# Nanobody variants against a RelE/ParE family toxin

The target is a type II toxin-antitoxin system RelE/ParE family toxin from Verrucomicrobiota.

Target sequence: MIRVLLSERIKKTAGKLPPDVREKASQAIADVGPAFGDPHQHRGLGLRKLARRSYEVRVHLQWRVVFIYDGKTLIAYDVMNHDEVLLWLRGQRK

Starting nanobody, numbered sequentially rather than by an antibody scheme: QVQLVESGGGLVQAGGSLRLSCAASGSTISNYLTGWYRQAPGKERELVAAIGFSGFTSYADSVKGRFTISRDNAKNTVYLQMNSLKPEDTAVYYCNFESNVLSGRYFGSYTYWGKGTPVTVSS

Backbone model:
């Protein structure tokens, strides 16, 4: 099982999201630790790799929880929509 | 406020089985990542098994195929079924609740531990 931590960013930004999106994000964060590293459980959770150190879990039609992997720990970085994920990924390359 | 009570530990011969229970009060178990840890004398506490919100599970390599974690949300209880027990499984077993909350009044990470239930496996 991998340890999952909340970023300071997600704690500040999550309050602007609809309550049901926040609840589903909390549920996804509770699921990703046990599921991480098991390909069968990745498919069930909808855990997808975005880049070498980045993953997402879709928690609603438009929303994803973005995780950063540091080799031991996943950081729940933020909850983003599709366009925000794409913009963020472009910033990561710099 | 959140209270975790383990039960079901005891003395058992090698090859035997035990079922541990962790009853939670003060909060709903389905909102948490829950798990079992163990600590043998002179050793560090180690993860045994964990279960997530949707029932995704993880097991220590040393217990895979022998131990099963499960949850009964109606009873607010997490279980560890321990089969084919070995002397190496001798330890105090602890229930753990972990929450990363992004809903409700307060956002943050919370961790709760039970007091532990001892398990002794004799040869």
């Amino acid at each position: 099982m991998i340890r999952v931590l909340l970023s300071e960013r997600i704690k500040k930004t999550a309050g602007k999201l609809p309550p049901d999106v926040r609840e589903k994000a909390s549920q996804a964060i509770a699921d990703v630790g046990p599921a991480f590293g098991d390909p069968h459980q990745h498919r069930g959770l909808g855990l997808r790799k975005l880049a070498r150190r980045s993953y997402e879990v879709r928690v609603h039609l438009q929303w994803r929880v973005v995780f950063i992997y540091d080799g031991k720990t996943l950081i729940a970085y933020d909850v983003m929509n599709h366009d925000e994920v794409l913009l963020w990924l472009r910033g990561q390359r710099k | 406020q959140v209270q975790l009570v383990e039960s079901g530990g005891g003395l058992v011969q090698a090859g035997g089985s035990l079922r541990l229970s962790c009853a939670a009060s003060g909060s709903t178990i389905s909102n948490y990542l829950t798990g079992w840890y163990r600590q043998a004398p002179g050793k560090e506490r180690e993860l045994v098994a964990a279960i997530g919100f949707s029932g995704f599970t993880s097991y220590a390599d040393s217990v895979k195929g022998r131990f099963t974690i499960s949850r009964d949300n109606a009873k607010n209880t997490v279980y560890l079924q321990m089969n084919s027990l070995k002397p190496e499984d001798t330890a105090v077993y602890y229930c753990n609740f972990e929450s990363n909350v992004l809903s409700g009044r307060y956002f943050g990470s919370y961790t709760y531990w039970g007091k532990g239930t001892p398990v002794t496996v004799s040869s």

All structures and outcomes here are computed predictions, and none has been tested by experiment.

## CDR2 near target Asp31

Following F53I, the nanobody is predicted to bind about as tightly as the starting design, our first reference. Binder Phe53, in CDR2, rests against target Gln27 and makes a backbone hydrogen bond to target Asp31. Isoleucine keeps both and also reaches target Ala30, so the aromatic ring appears dispensable. The reference keeps Phe53.

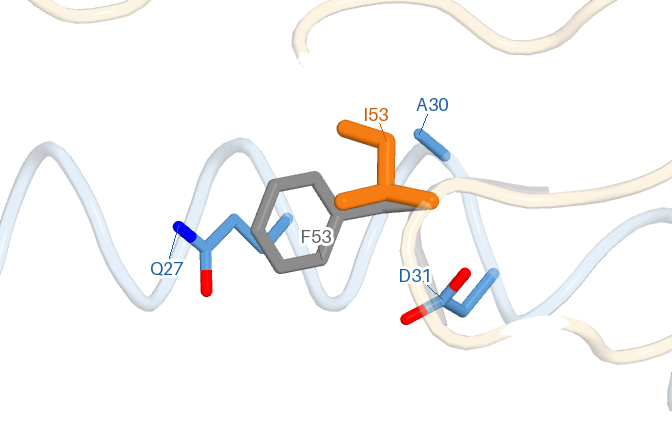
F53I beside target Gln27, Ala30 and Asp31, with the old side chain in gray, the new one in orange and the target's residues in blue. Each close-up shows one of several predicted models, with close polar atoms joined by dashes; a bond that most other predictions lack is treated as absent in the text.

Next comes G52K, and the predicted verdict is a large loss. Binder Gly52 only grazes target Ala30, Asp31 and Pro34. With lysine, no reliable bound arrangement emerges, so there are no new contacts to read. A long side chain probably cannot fit here, even with an acidic partner nearby. Gly52 stays.

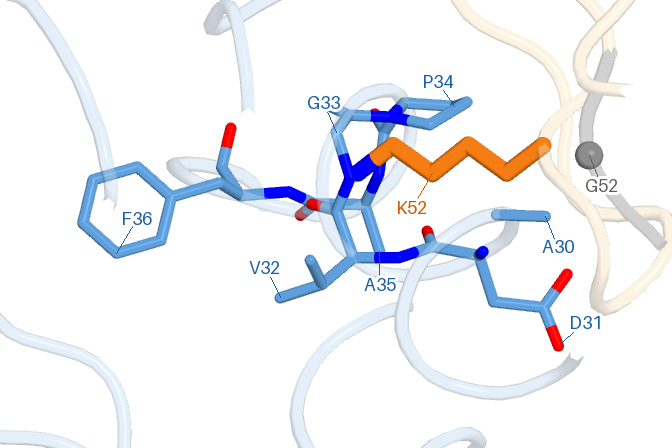
G52K laid onto the earlier design's pose, with target Ala30 through Phe36.

## CDR3 along the target's helices

Relative to the reference, N100V makes the nanobody a better predicted binder. Binder Asn100, in CDR3, lies against the hydrophobic target residues Leu6 and Ile29. Valine keeps the Ile29 contact and forms a backbone hydrogen bond to target Ser26.

Other residues shift too. Binder Asn31, in CDR1, now touches target Ser26 and Gln27 and hydrogen bonds to the latter. Binder Leu102 gives up its contact with target Ile10 and its backbone bonds to Arg22 and Ser26. The benefit may come from this rearrangement as much as from valine itself. The variant becomes the reference.

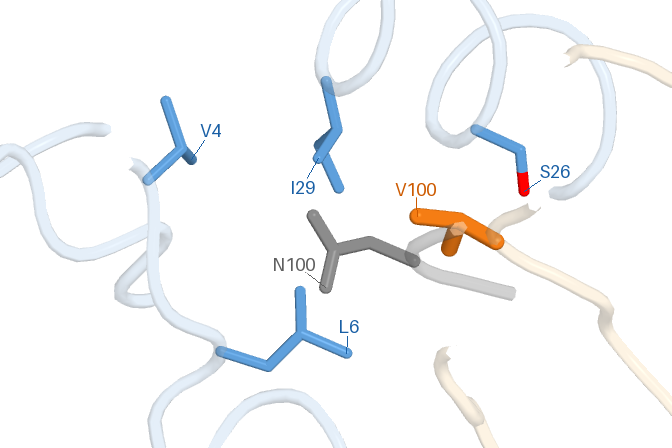
N100V with target Val4, Leu6, Ser26 and Ile29.

The F107V variant, built from this new reference, is predicted to be the stronger binder. Binder Phe107 leans on target Lys11 and Ala14, whereas valine touches only Lys11. Meanwhile, binder Leu102 regains target Ile10. One reading is that removing the bulky ring lets CDR3 settle more comfortably against the target. Val107 is carried forward.

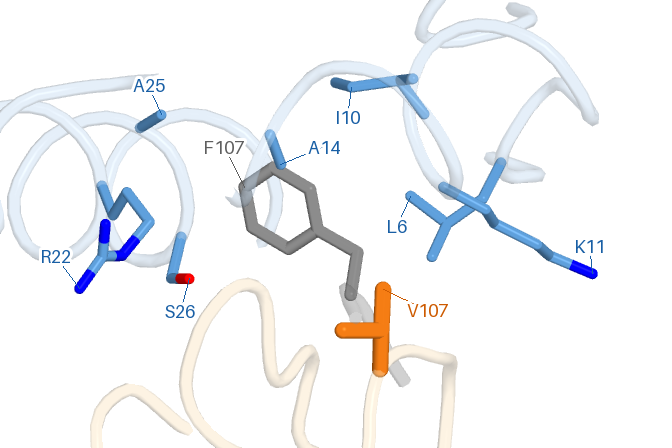
F107V with nearby target residues, including Ile10, Lys11, Ala14 and Arg22.

For G104R, the binding outlook is likely neutral. Binder Gly104 has no stable contact with the target, and arginine merely brushes target Gly15 and Arg22, the latter a like charge. Binder Leu102 loses target Ile10 and binder Ser103 loses target Arg22, at no evident net cost. The reference keeps Gly104.

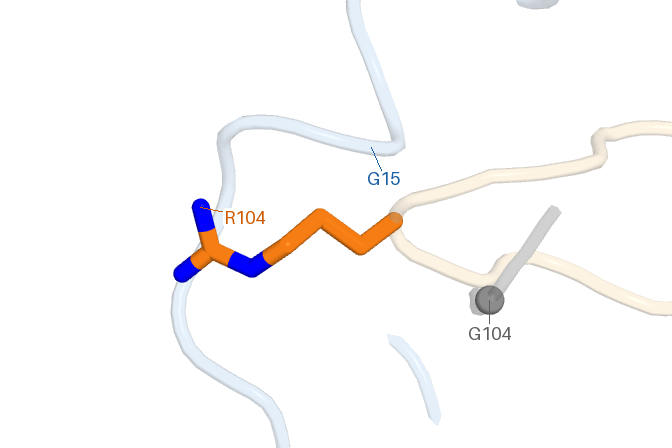
G104R near target Gly15.

## CDR2 and CDR3 around target Ser26 to Pro34

With G52V, the nanobody is predicted to bind far less tightly. Valine presses on target Asp31 and Pro34, which glycine only skims. Binder Ala50 gains target Pro34 and binder Phe53 adds packing against target Ala30 and Asp31, but binder Asn31 loses its hold on target Ser26 and Gln27.

New contacts are not necessarily favorable ones. Together with the lysine result, this suggests that a side chain at position 52 disturbs a close fit. Gly52 is retained.

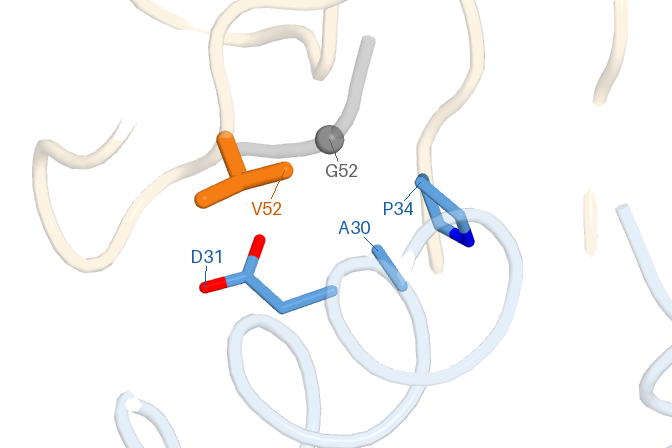
G52V against target Ala30, Asp31 and Pro34.

The computed verdict on F53P is neutral. Proline has no backbone NH to donate, and the hydrogen bond to target Asp31 disappears, but its ring nestles against target Gln27, Ala30 and Asp31. Binder Val100 gains packing on target Ser26, while binder Asn31 loses packing on Ser26 and Gln27. These exchanges seem to balance, and Phe53 stays.

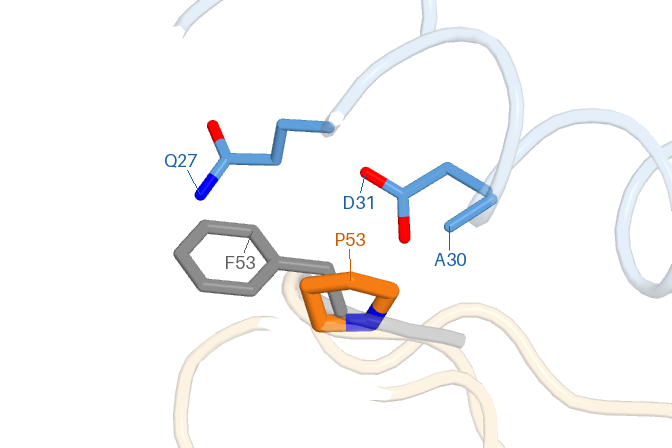
F53P with target Gln27, Ala30 and Asp31.

Compared with the reference, the reversion V100N gives an equivalent predicted binder. In this background, both valine and asparagine touch target Leu6 and Ile29 and make the backbone hydrogen bond to Ser26. Binder Leu102 also picks up target Leu6.

Valine's earlier advantage therefore seems to depend on context: with Val107 present, either residue serves. The reference keeps Val100.

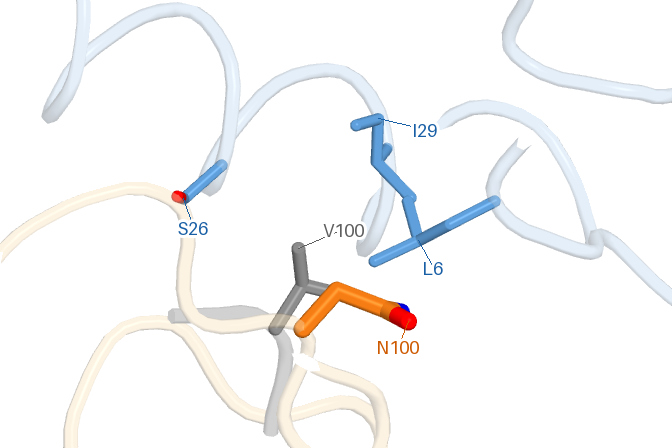
V100N with target Leu6, Ser26 and Ile29.

Built from the same reference, the G55I variant is expected to be the weaker binder. Binder Gly55, in CDR2, lightly touches target Asp31, and isoleucine touches Gln41 just as lightly. Farther away, binder Leu102 loses target Ile10, but G104R shares that loss without a penalty. The contacts thus offer little explanation, though a side chain that branches close to the backbone may strain this loop. Gly55 stays.

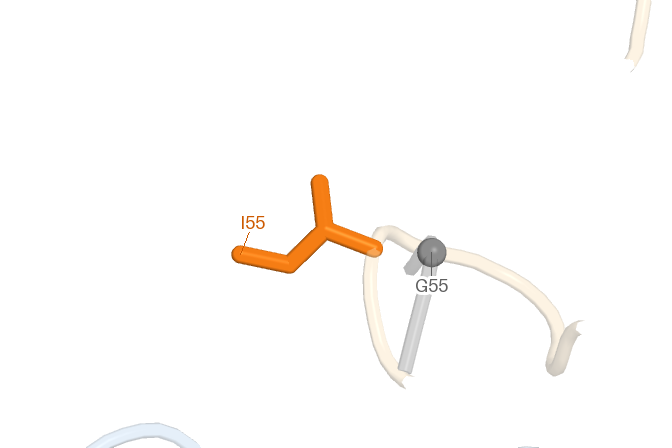
G55I, with no target residue close enough to be drawn.

The outlook for F53Q is likely neutral for binding. Glutamine keeps the backbone bond to target Asp31 but gives up the ring's packing on Gln27. Binder Asn31 loses its hydrogen bond to target Gln27, binder Leu33 loses target Ala30, and binder Val100 trades packing on target Leu6 for Ser26. Position 53 apparently accepts a polar side chain too, and the reference is unchanged.

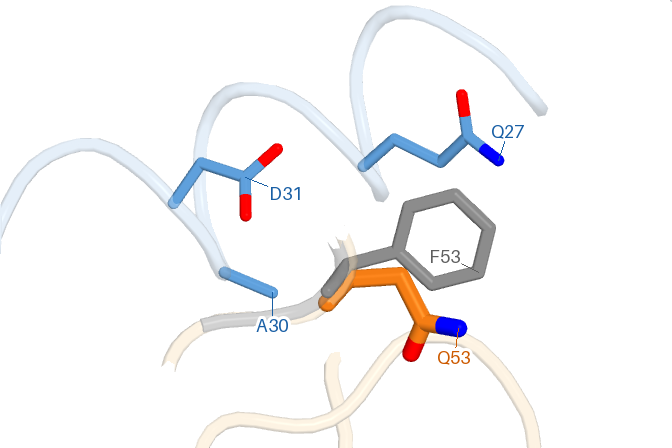
F53Q with target Gln27, Ala30 and Asp31.

## CDR3 and the target's strand

After S109I, the nanobody is predicted to bind more tightly. Binder Ser109, in CDR3, scarcely reaches target Leu6, while isoleucine packs against both Leu5 and Leu6 on the target's strand. Placing a larger nonpolar side chain beside two leucines plausibly buries hydrophobic surface that serine leaves uncovered.

Binder Val100 loses target Leu6 and its backbone bond to Ser26, and now rests on Ser26 and Ala30. Binder Leu102 gains target Arg22, and binder Leu33 loses target Ala30. This variant becomes the reference.

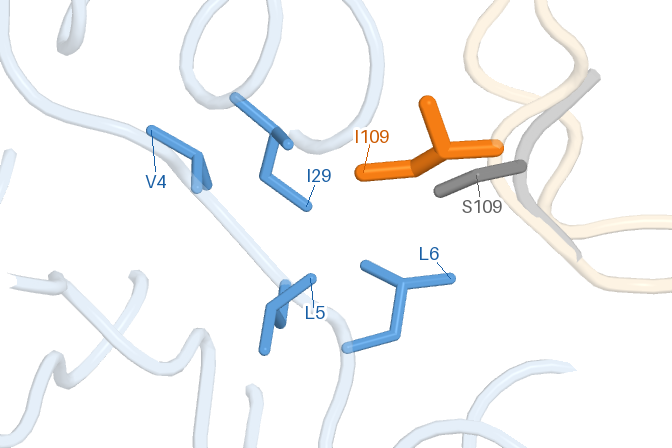
S109I with target Val4, Leu5, Leu6 and Ile29.

## CDR2 from target Gln27 to Leu45, and Met1

For G55K, the predicted verdict is neutral. Like glycine, lysine makes only glancing contact with target Asp31, and no salt bridge appears despite the opposite charges. Its flexible chain is tolerated where isoleucine is not, which suggests that shape matters more than size here. Gly55 remains.

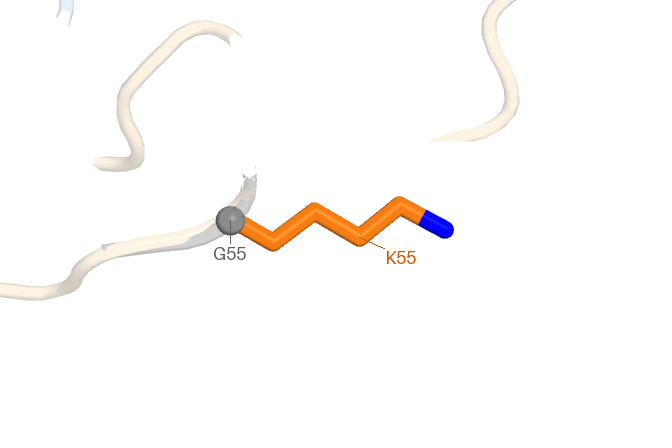
G55K, with no target residue near enough to be shown.

Relative to the reference, F53Y yields an equivalent binder in the prediction. Tyrosine preserves the packing on target Gln27 and the backbone bond to Asp31, and adds a hydrogen bond to Gln27. Binder Leu33 exchanges target Pro34 for Ala30. The extra bond may be worth little because water can satisfy the same polar groups. Phe53 is kept.

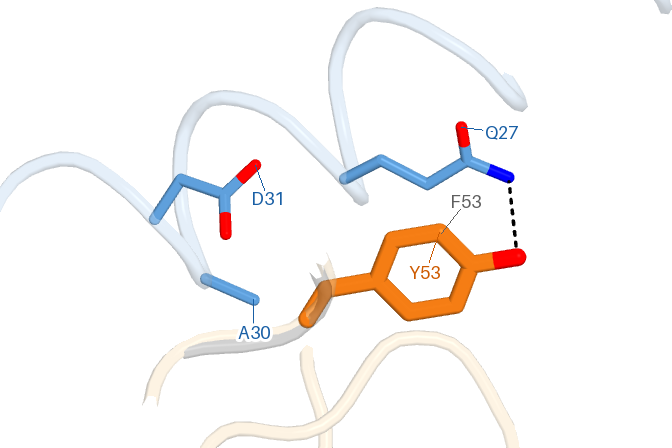
F53Y with target Gln27, Ala30 and Asp31.

The S54G variant is predicted to be neither stronger nor weaker than the reference. Binder Ser54 hydrogen bonds to target Asp31 through both backbone and side chain, and glycine keeps only the backbone bond. Binder Ser58 also loses its bond to the backbone of target Met1. Neither lost bond appears essential, but with no gain, Ser54 stays.

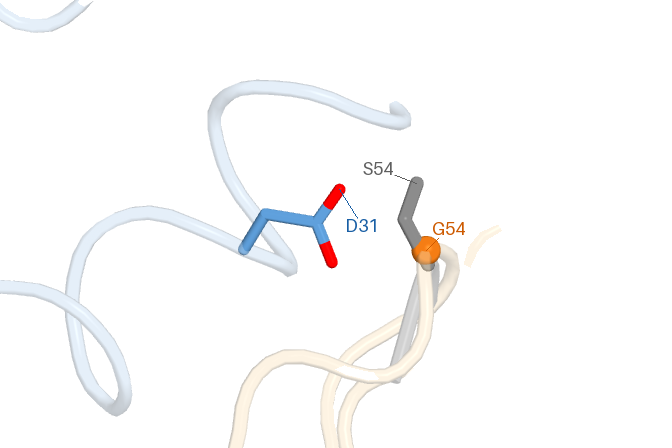
S54G beside target Asp31.

T57W has a likely neutral binding outlook. Binder Thr57 bonds to target Gln41 through its backbone. Tryptophan keeps that bond and adds packing on Gln41, while binder Ser58 again loses its bond to target Met1. A large ring laid against a polar side chain may bury too little hydrophobic surface to help. Thr57 is retained.

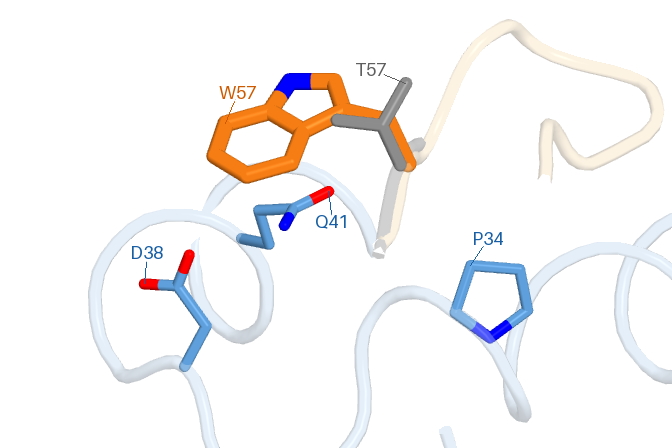
T57W with target Pro34, Asp38 and Gln41.

Following S58N, the nanobody is expected to bind as tightly as the reference. Asparagine lies against target Met1 and Pro34, as binder Ser58 does, but lacks the hydrogen bond to the Met1 backbone. Binder Leu33 moves off both of those target residues and onto Ala30. The bond to Met1 again looks optional, and Ser58 stays.

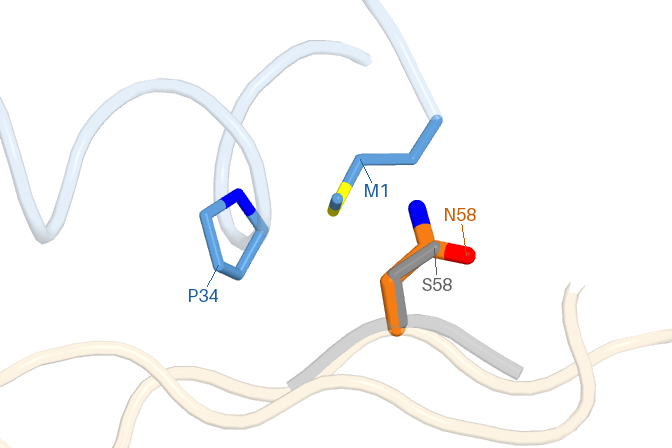
S58N with target Met1 and Pro34.

The computed verdict on F56L is a loss. Binder Phe56 spreads across target Asp31, Ala35, Gln41, Gly44 and Leu45. Leucine no longer reaches Ala35 or Gly44, and binder Leu102 also loses target Arg22. Both side chains are hydrophobic, so the difference probably lies in how fully the broad, flat ring fills this site. Phe56 is kept.

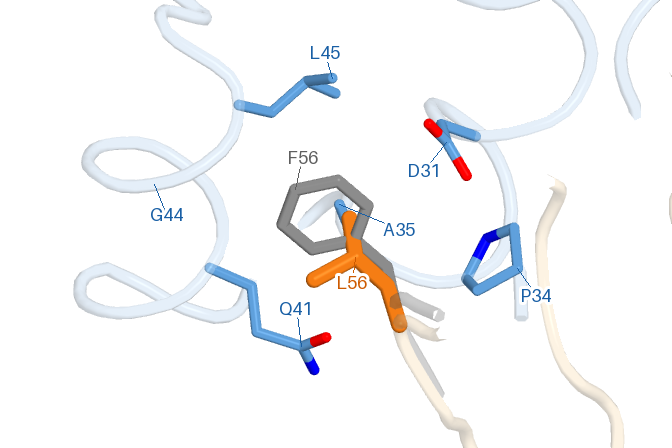
F56L with target Asp31, Pro34, Ala35, Gln41, Gly44 and Leu45.

Against the reference, G55N makes an equivalent predicted binder. Asparagine only brushes target Asp31, as glycine does, and binder Ser58 loses its bond to target Met1. Asparagine readily adopts the backbone shapes typical of glycine, which fits the idea that position 55 mainly serves the loop's geometry. The reference keeps Gly55.

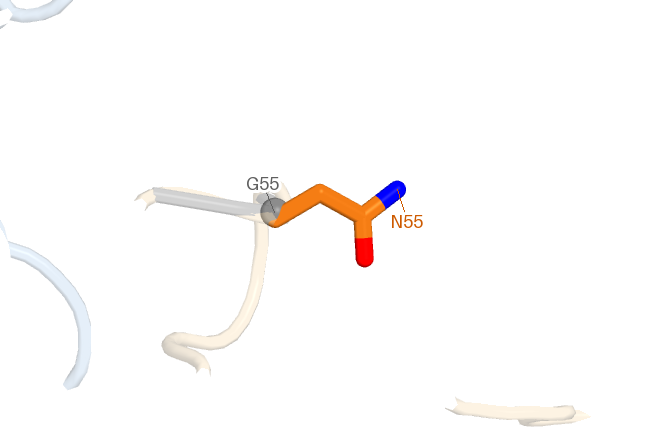
G55N, with no target residue within drawing range.

## CDR1 near target Ala30

The Y32F variant, made from the reference, is the weaker binder in the prediction. Binder Tyr32 and its replacement both make only marginal contact with target Ala30, so the contacts do not explain the loss. The hydroxyl might help organize the nanobody's own loops, but that is conjecture. Tyr32 stays.

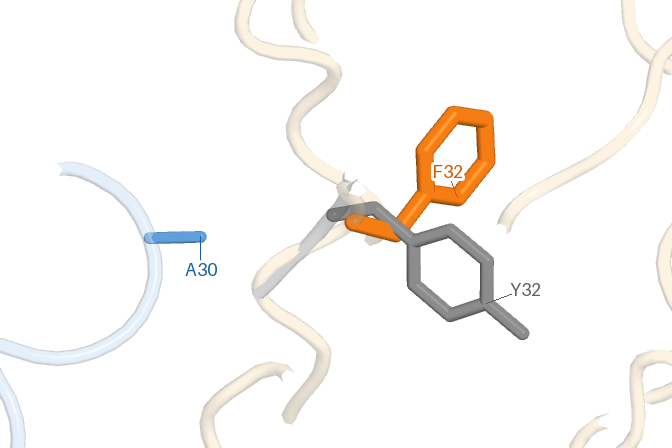
Y32F near target Ala30.

## What this target wants from a binder

The best design carries N100V, F107V and S109I, all in CDR3. It is predicted to bind far better than the starting nanobody, and its modelled interface is confident.

Final sequence: QVQLVESGGGLVQAGGSLRLSCAASGSTISNYLTGWYRQAPGKERELVAAIGFSGFTSYADSVKGRFTISRDNAKNTVYLQMNSLKPEDTAVYYCNFESVVLSGRYVGIYTYWGKGTPVTVSS

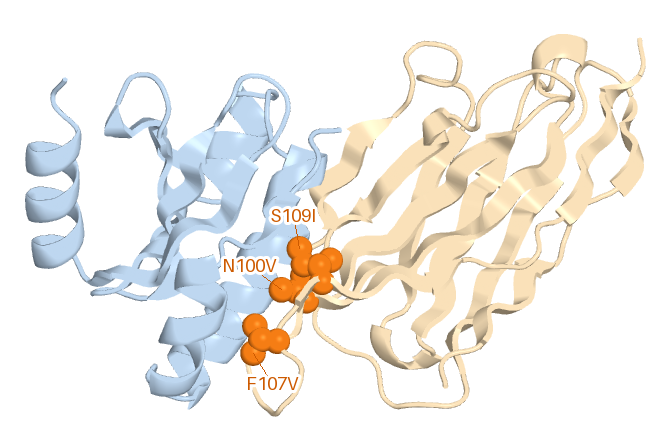
The whole final complex, with the target in pale blue, the binder in pale orange and the side chains that differ from the start as orange spheres.

In CDR3, the predictions favor nonpolar side chains sized to their sites: isoleucine at 109 against target Leu5 and Leu6, and valine over phenylalanine at 107 beside target Lys11. Binder Val100 sits against target Ser26, Ile29 and Ala30, although asparagine does as well once Val107 is present. Binder Leu102 spans target Leu6, Ala14, Arg22, Ala25 and Ser26, but no replacement tests its importance.

In CDR2, the predictions favor glycine at 52 and the broad ring of Phe56. Binder positions 53, 54 and 57 make backbone hydrogen bonds to target Asp31 or Gln41 and tolerate the side chains tried, as does position 58. In CDR1, tyrosine is preferred to phenylalanine at 32. Also untested are binder Asn31, which bonds to target Glu23 and Gln27, and binder Leu33, Leu47 and Ala50, which gather around target Met1.

The predictions argue most strongly against adding a side chain at 52, and also against isoleucine at 55 and shrinking Phe56 to leucine. Added positive charge at 55 or 104, or an extra hydrogen bond at 53, brings no predicted benefit.